# An antibody Fv against an acidic patch of CyaY

An aspartate in a loop just beyond a helix sat in the middle of this site, within reach of both antibody chains and surrounded by other acidic residues. It belonged to the target, the iron-sulfur cluster assembly protein CyaY from Pseudomonadota. All structures and binding effects described here were predicted by computation, not measured in a laboratory.

Target sequence: MTDTEFQAVVDATLVQVEEYIESLVDTLDLDADSMRSGNVLTLDFEDKGKMILNSQVANHELWLAAKSGGFHYQYANGEWLETRSKTPFKTHFVELLRGQLGRDCPSF

Starting Fv: VH: QVQLVQSGAEVKKPGSSVKVSCKASGYTFTDYSIHWVRQAPGQGLEWIGVIRPSRGKTAYNQKFKGRATITADKSTSTAYMELSSLRSEDTAVYYCARTNVILSDNRVEEGVWGQGTLVTVSS VL: QIQLTQSPSSLSASVGDRVTITCSASSSVKNLYWYQQKPGKAPKAWIYKASFLLSGVPSRFSGSGSGTDYTLTISSLQPEDFATYYCQQYYKGLWTFGGGTKVEIK

This is the structural model for those sequences.
Amino acid sequence: MTDTEFQAVVDATLVQVEEYIESLVDTLDLDADSMRSGNVLTLDFEDKGKMILNSQVANHELWLAAKSGGFHYQYANGEWLETRSKTPFKTHFVELLRGQLGRDCPSF
Amino acid sequence: QVQLVQSGAEVKKPGSSVKVSCKASGYTFTDYSIHWVRQAPGQGLEWIGVIRPSRGKTAYNQKFKGRATITADKSTSTAYMELSSLRSEDTAVYYCARTNVILSDNRVEEGVWGQGTLVTVSS
Amino acid sequence: QIQLTQSPSSLSASVGDRVTITCSASSSVKNLYWYQQKPGKAPKAWIYKASFLLSGVPSRFSGSGSGTDYTLTISSLQPEDFATYYCQQYYKGLWTFGGGTKVEIK
């Protein structure tokens, strides 16, 4: 995977996360602000804190900071996998979001 | 069980103000918005505004611009709607409500409405 | 702000009739609700996402539509269905109601 290919996959992933969060505003009554600057996506949940997605080109990793900790993902076979547990990103993101909000959320 | 319990009926004179309360129970008050809706006798539903209790963020129907004030007290899990400069056309039943939460096509957490508060504005 | 126009404003029908109510939006809507309200009671959510029935809503009720034009249909009207029906949009925390359609016994 080239650095250019990596950046394209990161960009597509951040768009998918933005679209998922936007859909929840109307279905969950979610109070969230989404702010993107380059490859950094910040999700601000007011009193529930923040979740921040970023990338590291040197290692070709997607990085997520959440209330419960920091996590890293590597892209393989069309999906991001968390580097330690091998949990798919979409599943893991929703689990972390549920913990962040303290309430249930639909699957990605 | 999720409940919204409103304060009792009020009779007010034109030009005065009214403040209706809405006490929430059975859920985490700061996780959901509280909406206010009114209904004049024989008329349709009219949205007044909303509050998100976590930070007290509000939005209002422009029709009520400058007259409606929605607040929340997190320590008592209670939302309030105050309507000032009352007129006879403000005579209505006032509701507070929590919206439905849709988790999937097969799964919804049903919203709740308060019982309503009749406000009568008369000389 | 989106405006929701319901038609008709009222109708009279007999038990067993097929009833259709329309809701027309001034611009595209995604999360259209229908509510049922009986006199002296708070409104009850009836249909969500245009076509999905809330729990306990009889199967004679159906909803359809997308974009700007939506319908609620009662396939065979029953005595307990005489009520006022409202369409509603929920968008970014803001609510908009249609004007209502009162369904009366003939």

Numbering runs sequentially along each chain rather than following an antibody scheme. Binder residues are marked VH or VL, and unmarked residues belong to CyaY. At the start, the central aspartate, Asp29, met VH Ser33, VH Arg52, VH Thr99 and VL Tyr90. Each trial applied one or two replacements to the incumbent, the best design so far, and was judged against it.

## The Asp29 loop and its flanks

In trial 1, VH Ser33Gln was predicted to impair binding severely. The serine, in CDR-H1, had hydrogen-bonded to Asp29 through both its backbone and its side chain. The variant yielded no reliable pose, so it is only an inference that the longer glutamine fitted poorly.

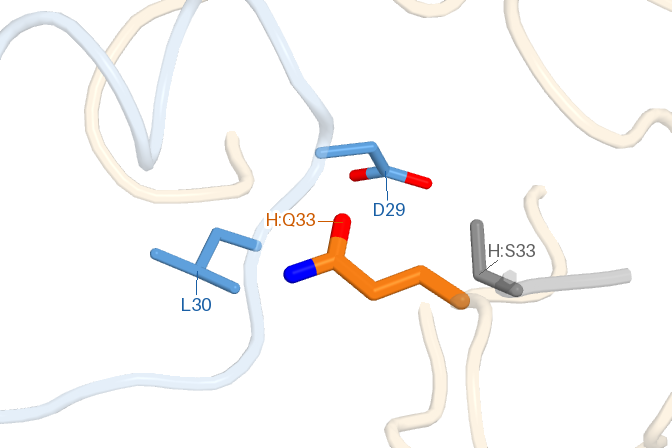
VH Ser33Gln beside Asp29 and Leu30, with the old side chain in gray, the new one in orange and target residues in blue. Each close-up shows one of several predicted models, with close polar atoms joined by dashes; only those that persist from model to model count as bonds in the text.

Trial 2 paired VL Asn31Lys with VL Tyr91Arg and came out far behind in the prediction. The CDR-L1 asparagine had only grazed Asp26 and Thr27, and the CDR-L3 tyrosine Asp26. The variant could not be placed with confidence, and such faint contacts did not explain the loss.

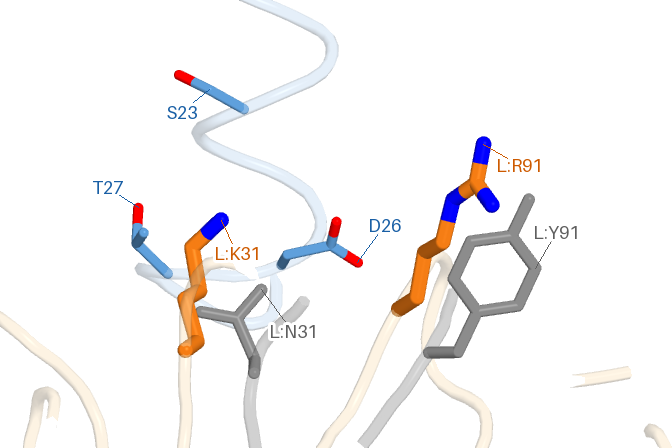
VL Asn31Lys and VL Tyr91Arg near Ser23, Asp26 and Thr27.

VH Ser33Gly and VH Arg55Asp, in trial 3, were predicted to impair binding greatly. Glycine lacked the hydroxyl that had bonded to Asp29, while aspartate reversed the charge of a CDR-H2 arginine that had formed a salt bridge with Glu46. No dependable pose emerged, and either replacement could have been responsible.

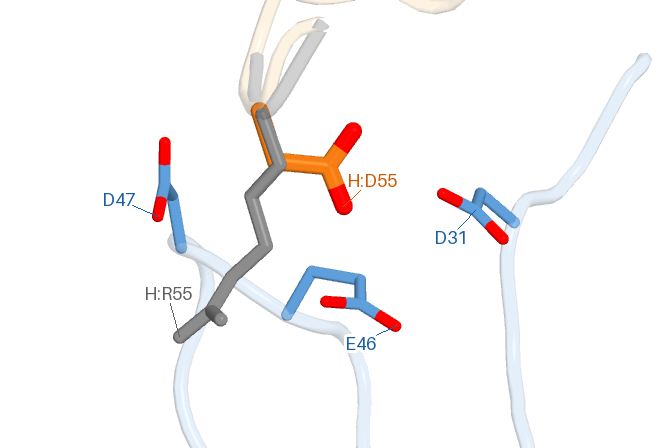
VH Arg55Asp, laid onto the earlier design's pose, with the target's Asp31, Glu46 and Asp47.

Trial 4, VH Asp31Tyr with VH Ile102Val, came out behind in the prediction. In CDR-H1, a salt bridge to Lys48 became a hydrogen bond with some packing, and the contacts with Arg103 disappeared. In CDR-H3, valine kept the isoleucine's backbone hydrogen bond and packing with Thr27, making the tyrosine the likelier cause. The starting design remained the incumbent.

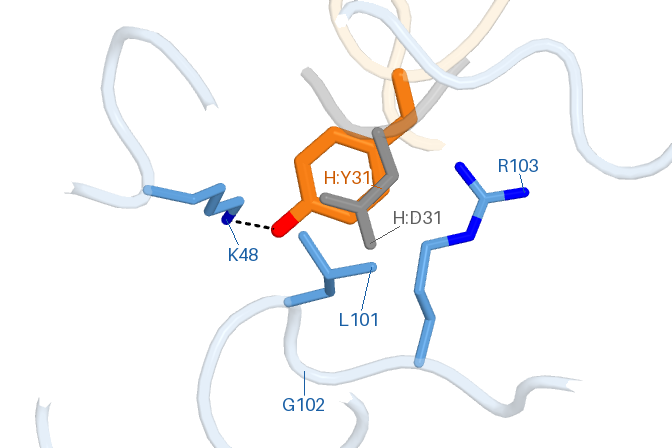
VH Asp31Tyr with Lys48, Leu101, Gly102 and Arg103.

## The helix end and neighbouring loops

In trial 5, VL Tyr90Leu was predicted to improve binding and joined the incumbent. The CDR-L3 tyrosine had rested against Asp26 and Asp29, hydrogen-bonding to the latter. Leucine kept only the Asp26 contact, but the backbone of VL Gly93 gained a hydrogen bond to that same residue. The smaller side chain may have let the loop settle against the helix.

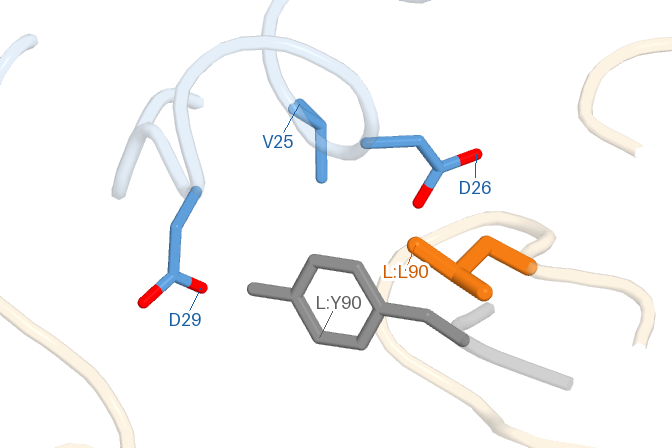
VL Tyr90Leu with Val25, Asp26 and Asp29.

Trial 6 combined VH Ser33Gln with VL Lys92Arg and fell far behind in the prediction. The new arginine preserved a backbone hydrogen bond to Asp26 and formed a salt bridge with Glu22. The glutamine, however, lost the serine's side-chain hydrogen bond to Asp29, and VH Arg52 lost its salt bridge there. Disruption at the centre apparently outweighed any gain at the edge.

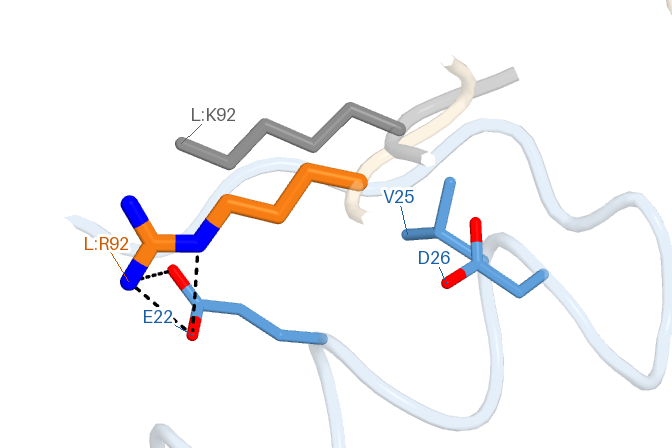
VL Lys92Arg with Glu22, Val25 and Asp26.

VH Leu103Asn and VL Leu90Phe were together predicted to impair binding in trial 7. The asparagine still lay against Asp104 and the phenylalanine against Asp26, as the leucines had, so the contacts offered no explanation.

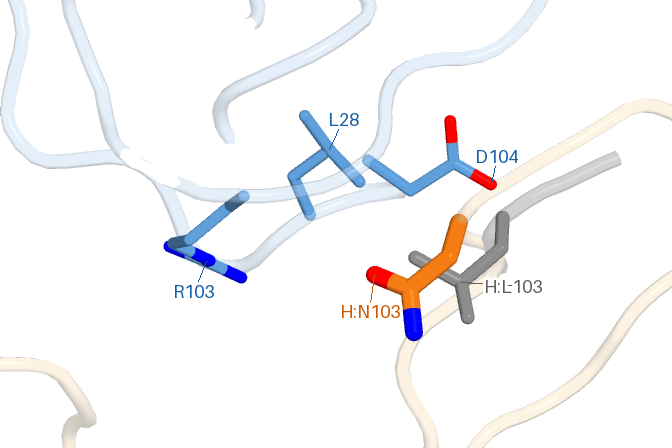
VH Leu103Asn with Leu28, Arg103 and Asp104.

In trial 8, VH Ser33Gln with VH Ser104Val came out far behind in the prediction. VH Ser104, in CDR-H3, had merely brushed Pro106, whereas VH Ser33 had bonded directly to Asp29. The variant had no trustworthy pose, though the earlier trials cast suspicion on the glutamine.

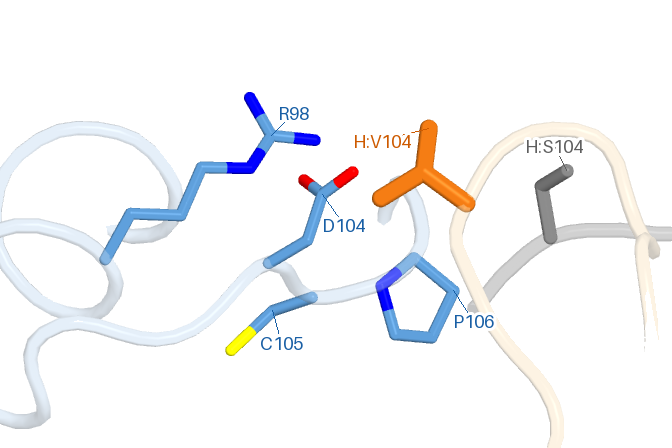
VH Ser104Val with Arg98, Asp104, Cys105 and Pro106.

Trial 9 made VH Ser33Gln alone, now on the incumbent carrying VL Leu90, and it was again predicted to impair binding severely. The complex could not be modelled with confidence. The altered light chain evidently had not made the serine's hydrogen bond to Asp29, or its small size, dispensable.

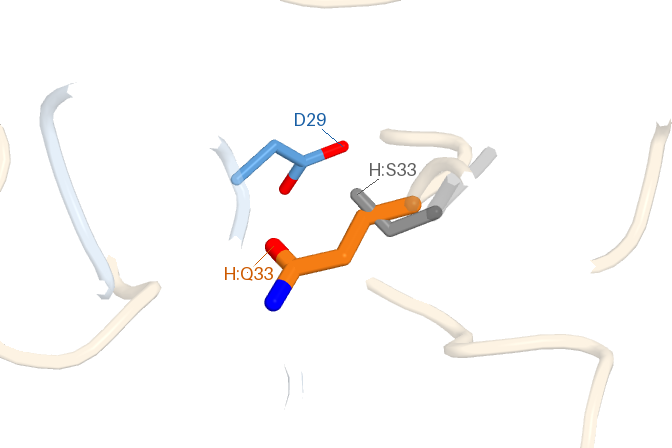
VH Ser33Gln beside Asp29.

VH Ser33Arg came out behind in the prediction for trial 10. Arginine kept the backbone hydrogen bond to Asp29, formed salt bridges with Asp29 and the target's Asp31, and reached the backbone of Leu30. Meanwhile VH Arg52 lost its Asp29 salt bridge and its hydrogen bond to Leu30, pairing with Asp31 instead. Although its charge suited the site, the new arginine seemed to compete with its neighbour in a way that serine did not.

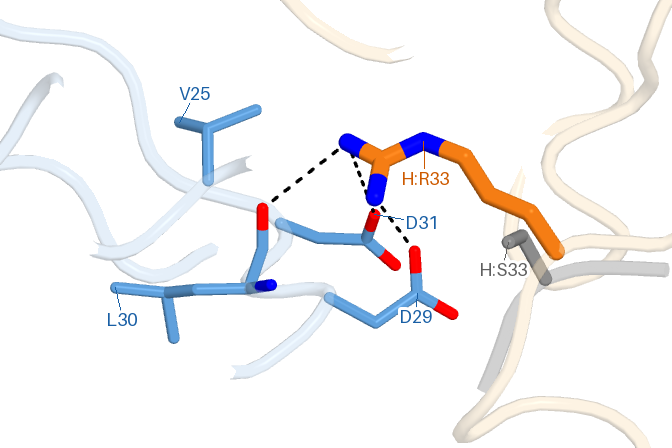
VH Ser33Arg with the target's Val25, Asp29, Leu30 and Asp31.

## From Thr27 across to the Asp104 loop

Trial 11, VH Tyr32Arg with VH Arg107Tyr, was predicted to improve binding, and both replacements were carried forward. VH Tyr32 had leaned on Arg103, whereas its arginine successor formed a salt bridge with Asp29. VH Tyr107 gave up a salt bridge to Asp104 and found no lasting contact.

Elsewhere, VH Arg52 gained a salt bridge to the target's Asp31, and VH Lys57 paired with Asp33 and Glu46, while VH Asp31 lost its bridge to Lys48 and VH Leu103 left Asp104. Extra positive charge at Asp29 was a plausible source of the gain, but neither replacement was tested alone.

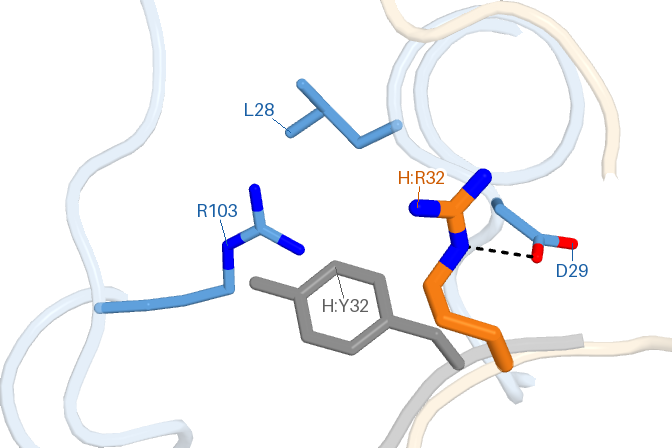
VH Tyr32Arg with Leu28, Asp29 and Arg103.

In trial 12, VH Asn100Asp and VH Ile102Tyr came out behind in the prediction. Tyrosine held Thr27 as isoleucine had, and aspartate lost the asparagine's light touch on Asp26. VH Arg55 took over the salt bridge to the target's Asp31 from VH Arg52, VH Lys57 parted from Glu46, and VH Leu103 regained Asp104. A negative charge may have been unwelcome near this acidic surface, though its effect was not isolated.

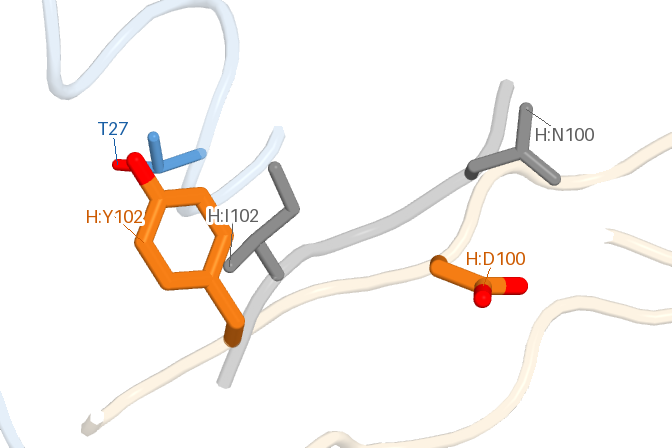
VH Ile102Tyr and VH Asn100Asp beside Thr27.

VH Leu103Phe with VL Leu90Ile was predicted to impair binding in trial 13. Phenylalanine packed against Leu28 and Asp104, where leucine had only skimmed Arg103, and isoleucine stayed on Asp26. However, the salt bridges from VH Arg52 to the target's Asp31 and from VH Lys57 to Glu46 were lost, as was the packing of VL Lys92 against Glu22. VH Arg32 also came close to the like-charged Arg103. The added packing may not have repaid these scattered costs.

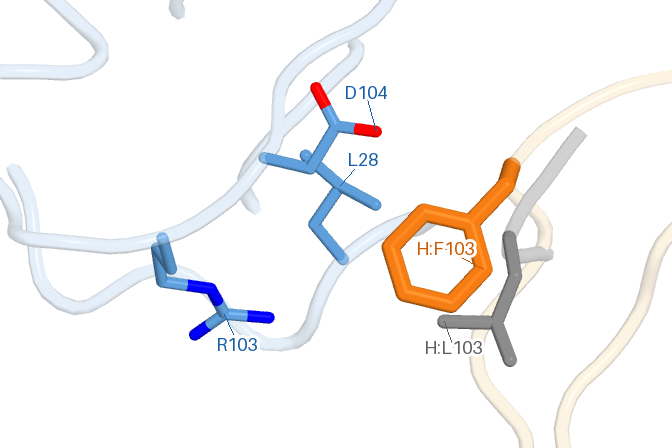
VH Leu103Phe with Leu28, Arg103 and Asp104.

Trial 14 combined VH Ser104Val with the reversion VH Tyr107Arg, came out ahead in the prediction and became the incumbent. The serine had made no consistent contact, but valine nestled against Asp104, Cys105 and Pro106. Neither residue at VH 107 held the target steadily, which pointed to the valine's nonpolar packing, although the restored positive charge might have helped from a distance. The result also suggested that valine had not been the problem in trial 8.

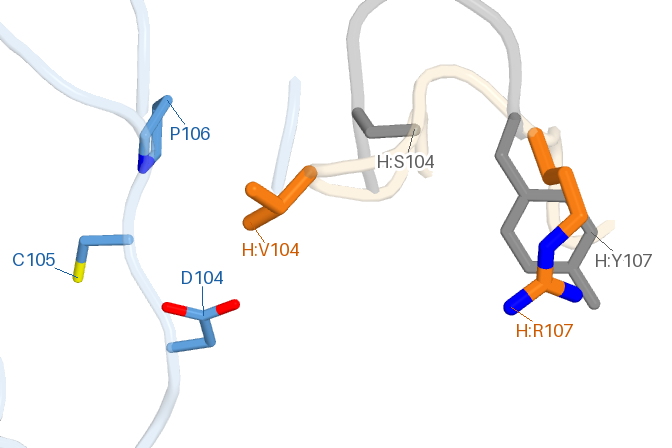
VH Ser104Val and VH Tyr107Arg with Asp104, Cys105 and Pro106.

In trial 15, VH Val104Arg was predicted to impair binding. Arginine formed a salt bridge with Asp104, but it abandoned Cys105 and Pro106 and approached Arg98. VH Asp31 regained Lys48 while nearing Asp47, and VH Arg32 drew close to Arg103. On this mixed-charge edge, repulsion and lost packing probably cost more than the salt bridges returned.

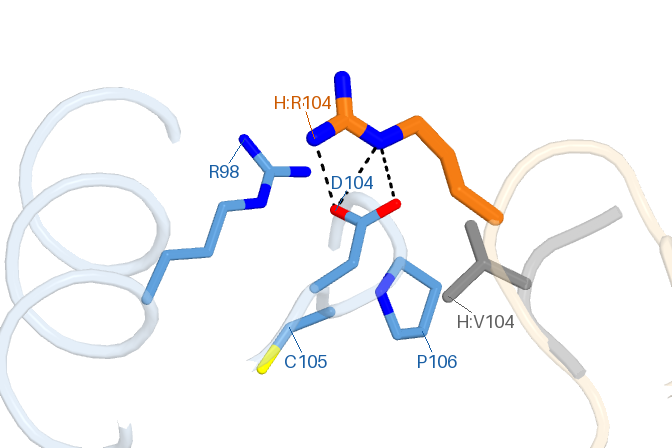
VH Val104Arg with Arg98, Asp104, Cys105 and Pro106.

## CDR-H2 and CDR-L3 around the central loop

VH Arg52Phe with VL Tyr91Ile came out far behind in the prediction for trial 16. The arginine had hydrogen-bonded to the backbones of Asp29 and Leu30 and formed salt bridges with Asp29 and the target's Asp31. Phenylalanine could only rest against those residues, the pose shifted, and VH Ile102 lost its packing with Thr27. VL 91 scarcely met Asp26 before or after, so losing the arginine was the more probable cause.

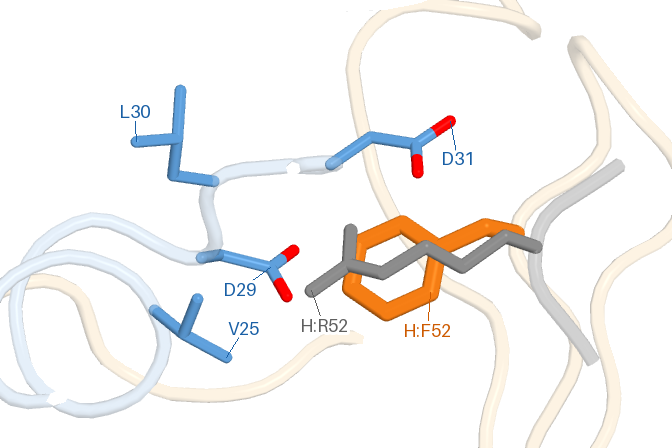
VH Arg52Phe with the target's Val25, Asp29, Leu30 and Asp31.

## The whole interface

The best design was the incumbent from trial 14, which differed from the start by VH Tyr32Arg, VH Ser104Val and VL Tyr90Leu. It came out far ahead of the starting Fv in the prediction, with a confidently modelled interface.

Final Fv: VH: QVQLVQSGAEVKKPGSSVKVSCKASGYTFTDRSIHWVRQAPGQGLEWIGVIRPSRGKTAYNQKFKGRATITADKSTSTAYMELSSLRSEDTAVYYCARTNVILVDNRVEEGVWGQGTLVTVSS VL: QIQLTQSPSSLSASVGDRVTITCSASSSVKNLYWYQQKPGKAPKAWIYKASFLLSGVPSRFSGSGSGTDYTLTISSLQPEDFATYYCQQLYKGLWTFGGGTKVEIK

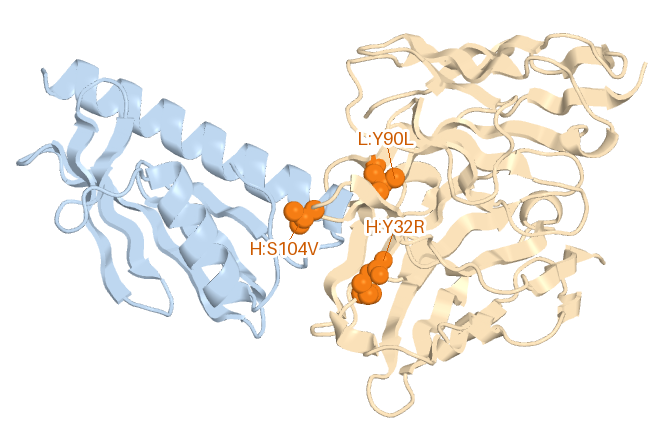
The final complex, with CyaY in pale blue, the Fv in pale orange and the side chains that differ from the start as orange spheres.

The predictions favored a binder that surrounded Asp29 with hydrogen-bond donors and well-placed positive charge: arginine at VH 32 and VH 52, with a small serine at VH 33. VH Arg55 and VH Lys57 extended the charge pairing to Asp44, Glu46 and Asp33, while VL Lys92 met Glu22. Around this polar core, they favored modest aliphatic side chains: leucine at VL 90 against Asp26, isoleucine at VH 102 against Thr27, and valine at VH 104 against Asp104 to Pro106. Backbone hydrogen bonds from CDR-L3 and CDR-H3 held the helix end.

The predictions argued against long side chains at VH 33 and against arginine at VH 104, near Arg98. Less directly, since the evidence came from paired replacements, they disfavored removing VH Arg52, turning acidic residues toward the acidic patch, and adding aromatic bulk at VH 31, 102 or 103. Even on this acidic site a new salt bridge was not enough, and each needed weighing against the contacts it displaced and the like charges it approached.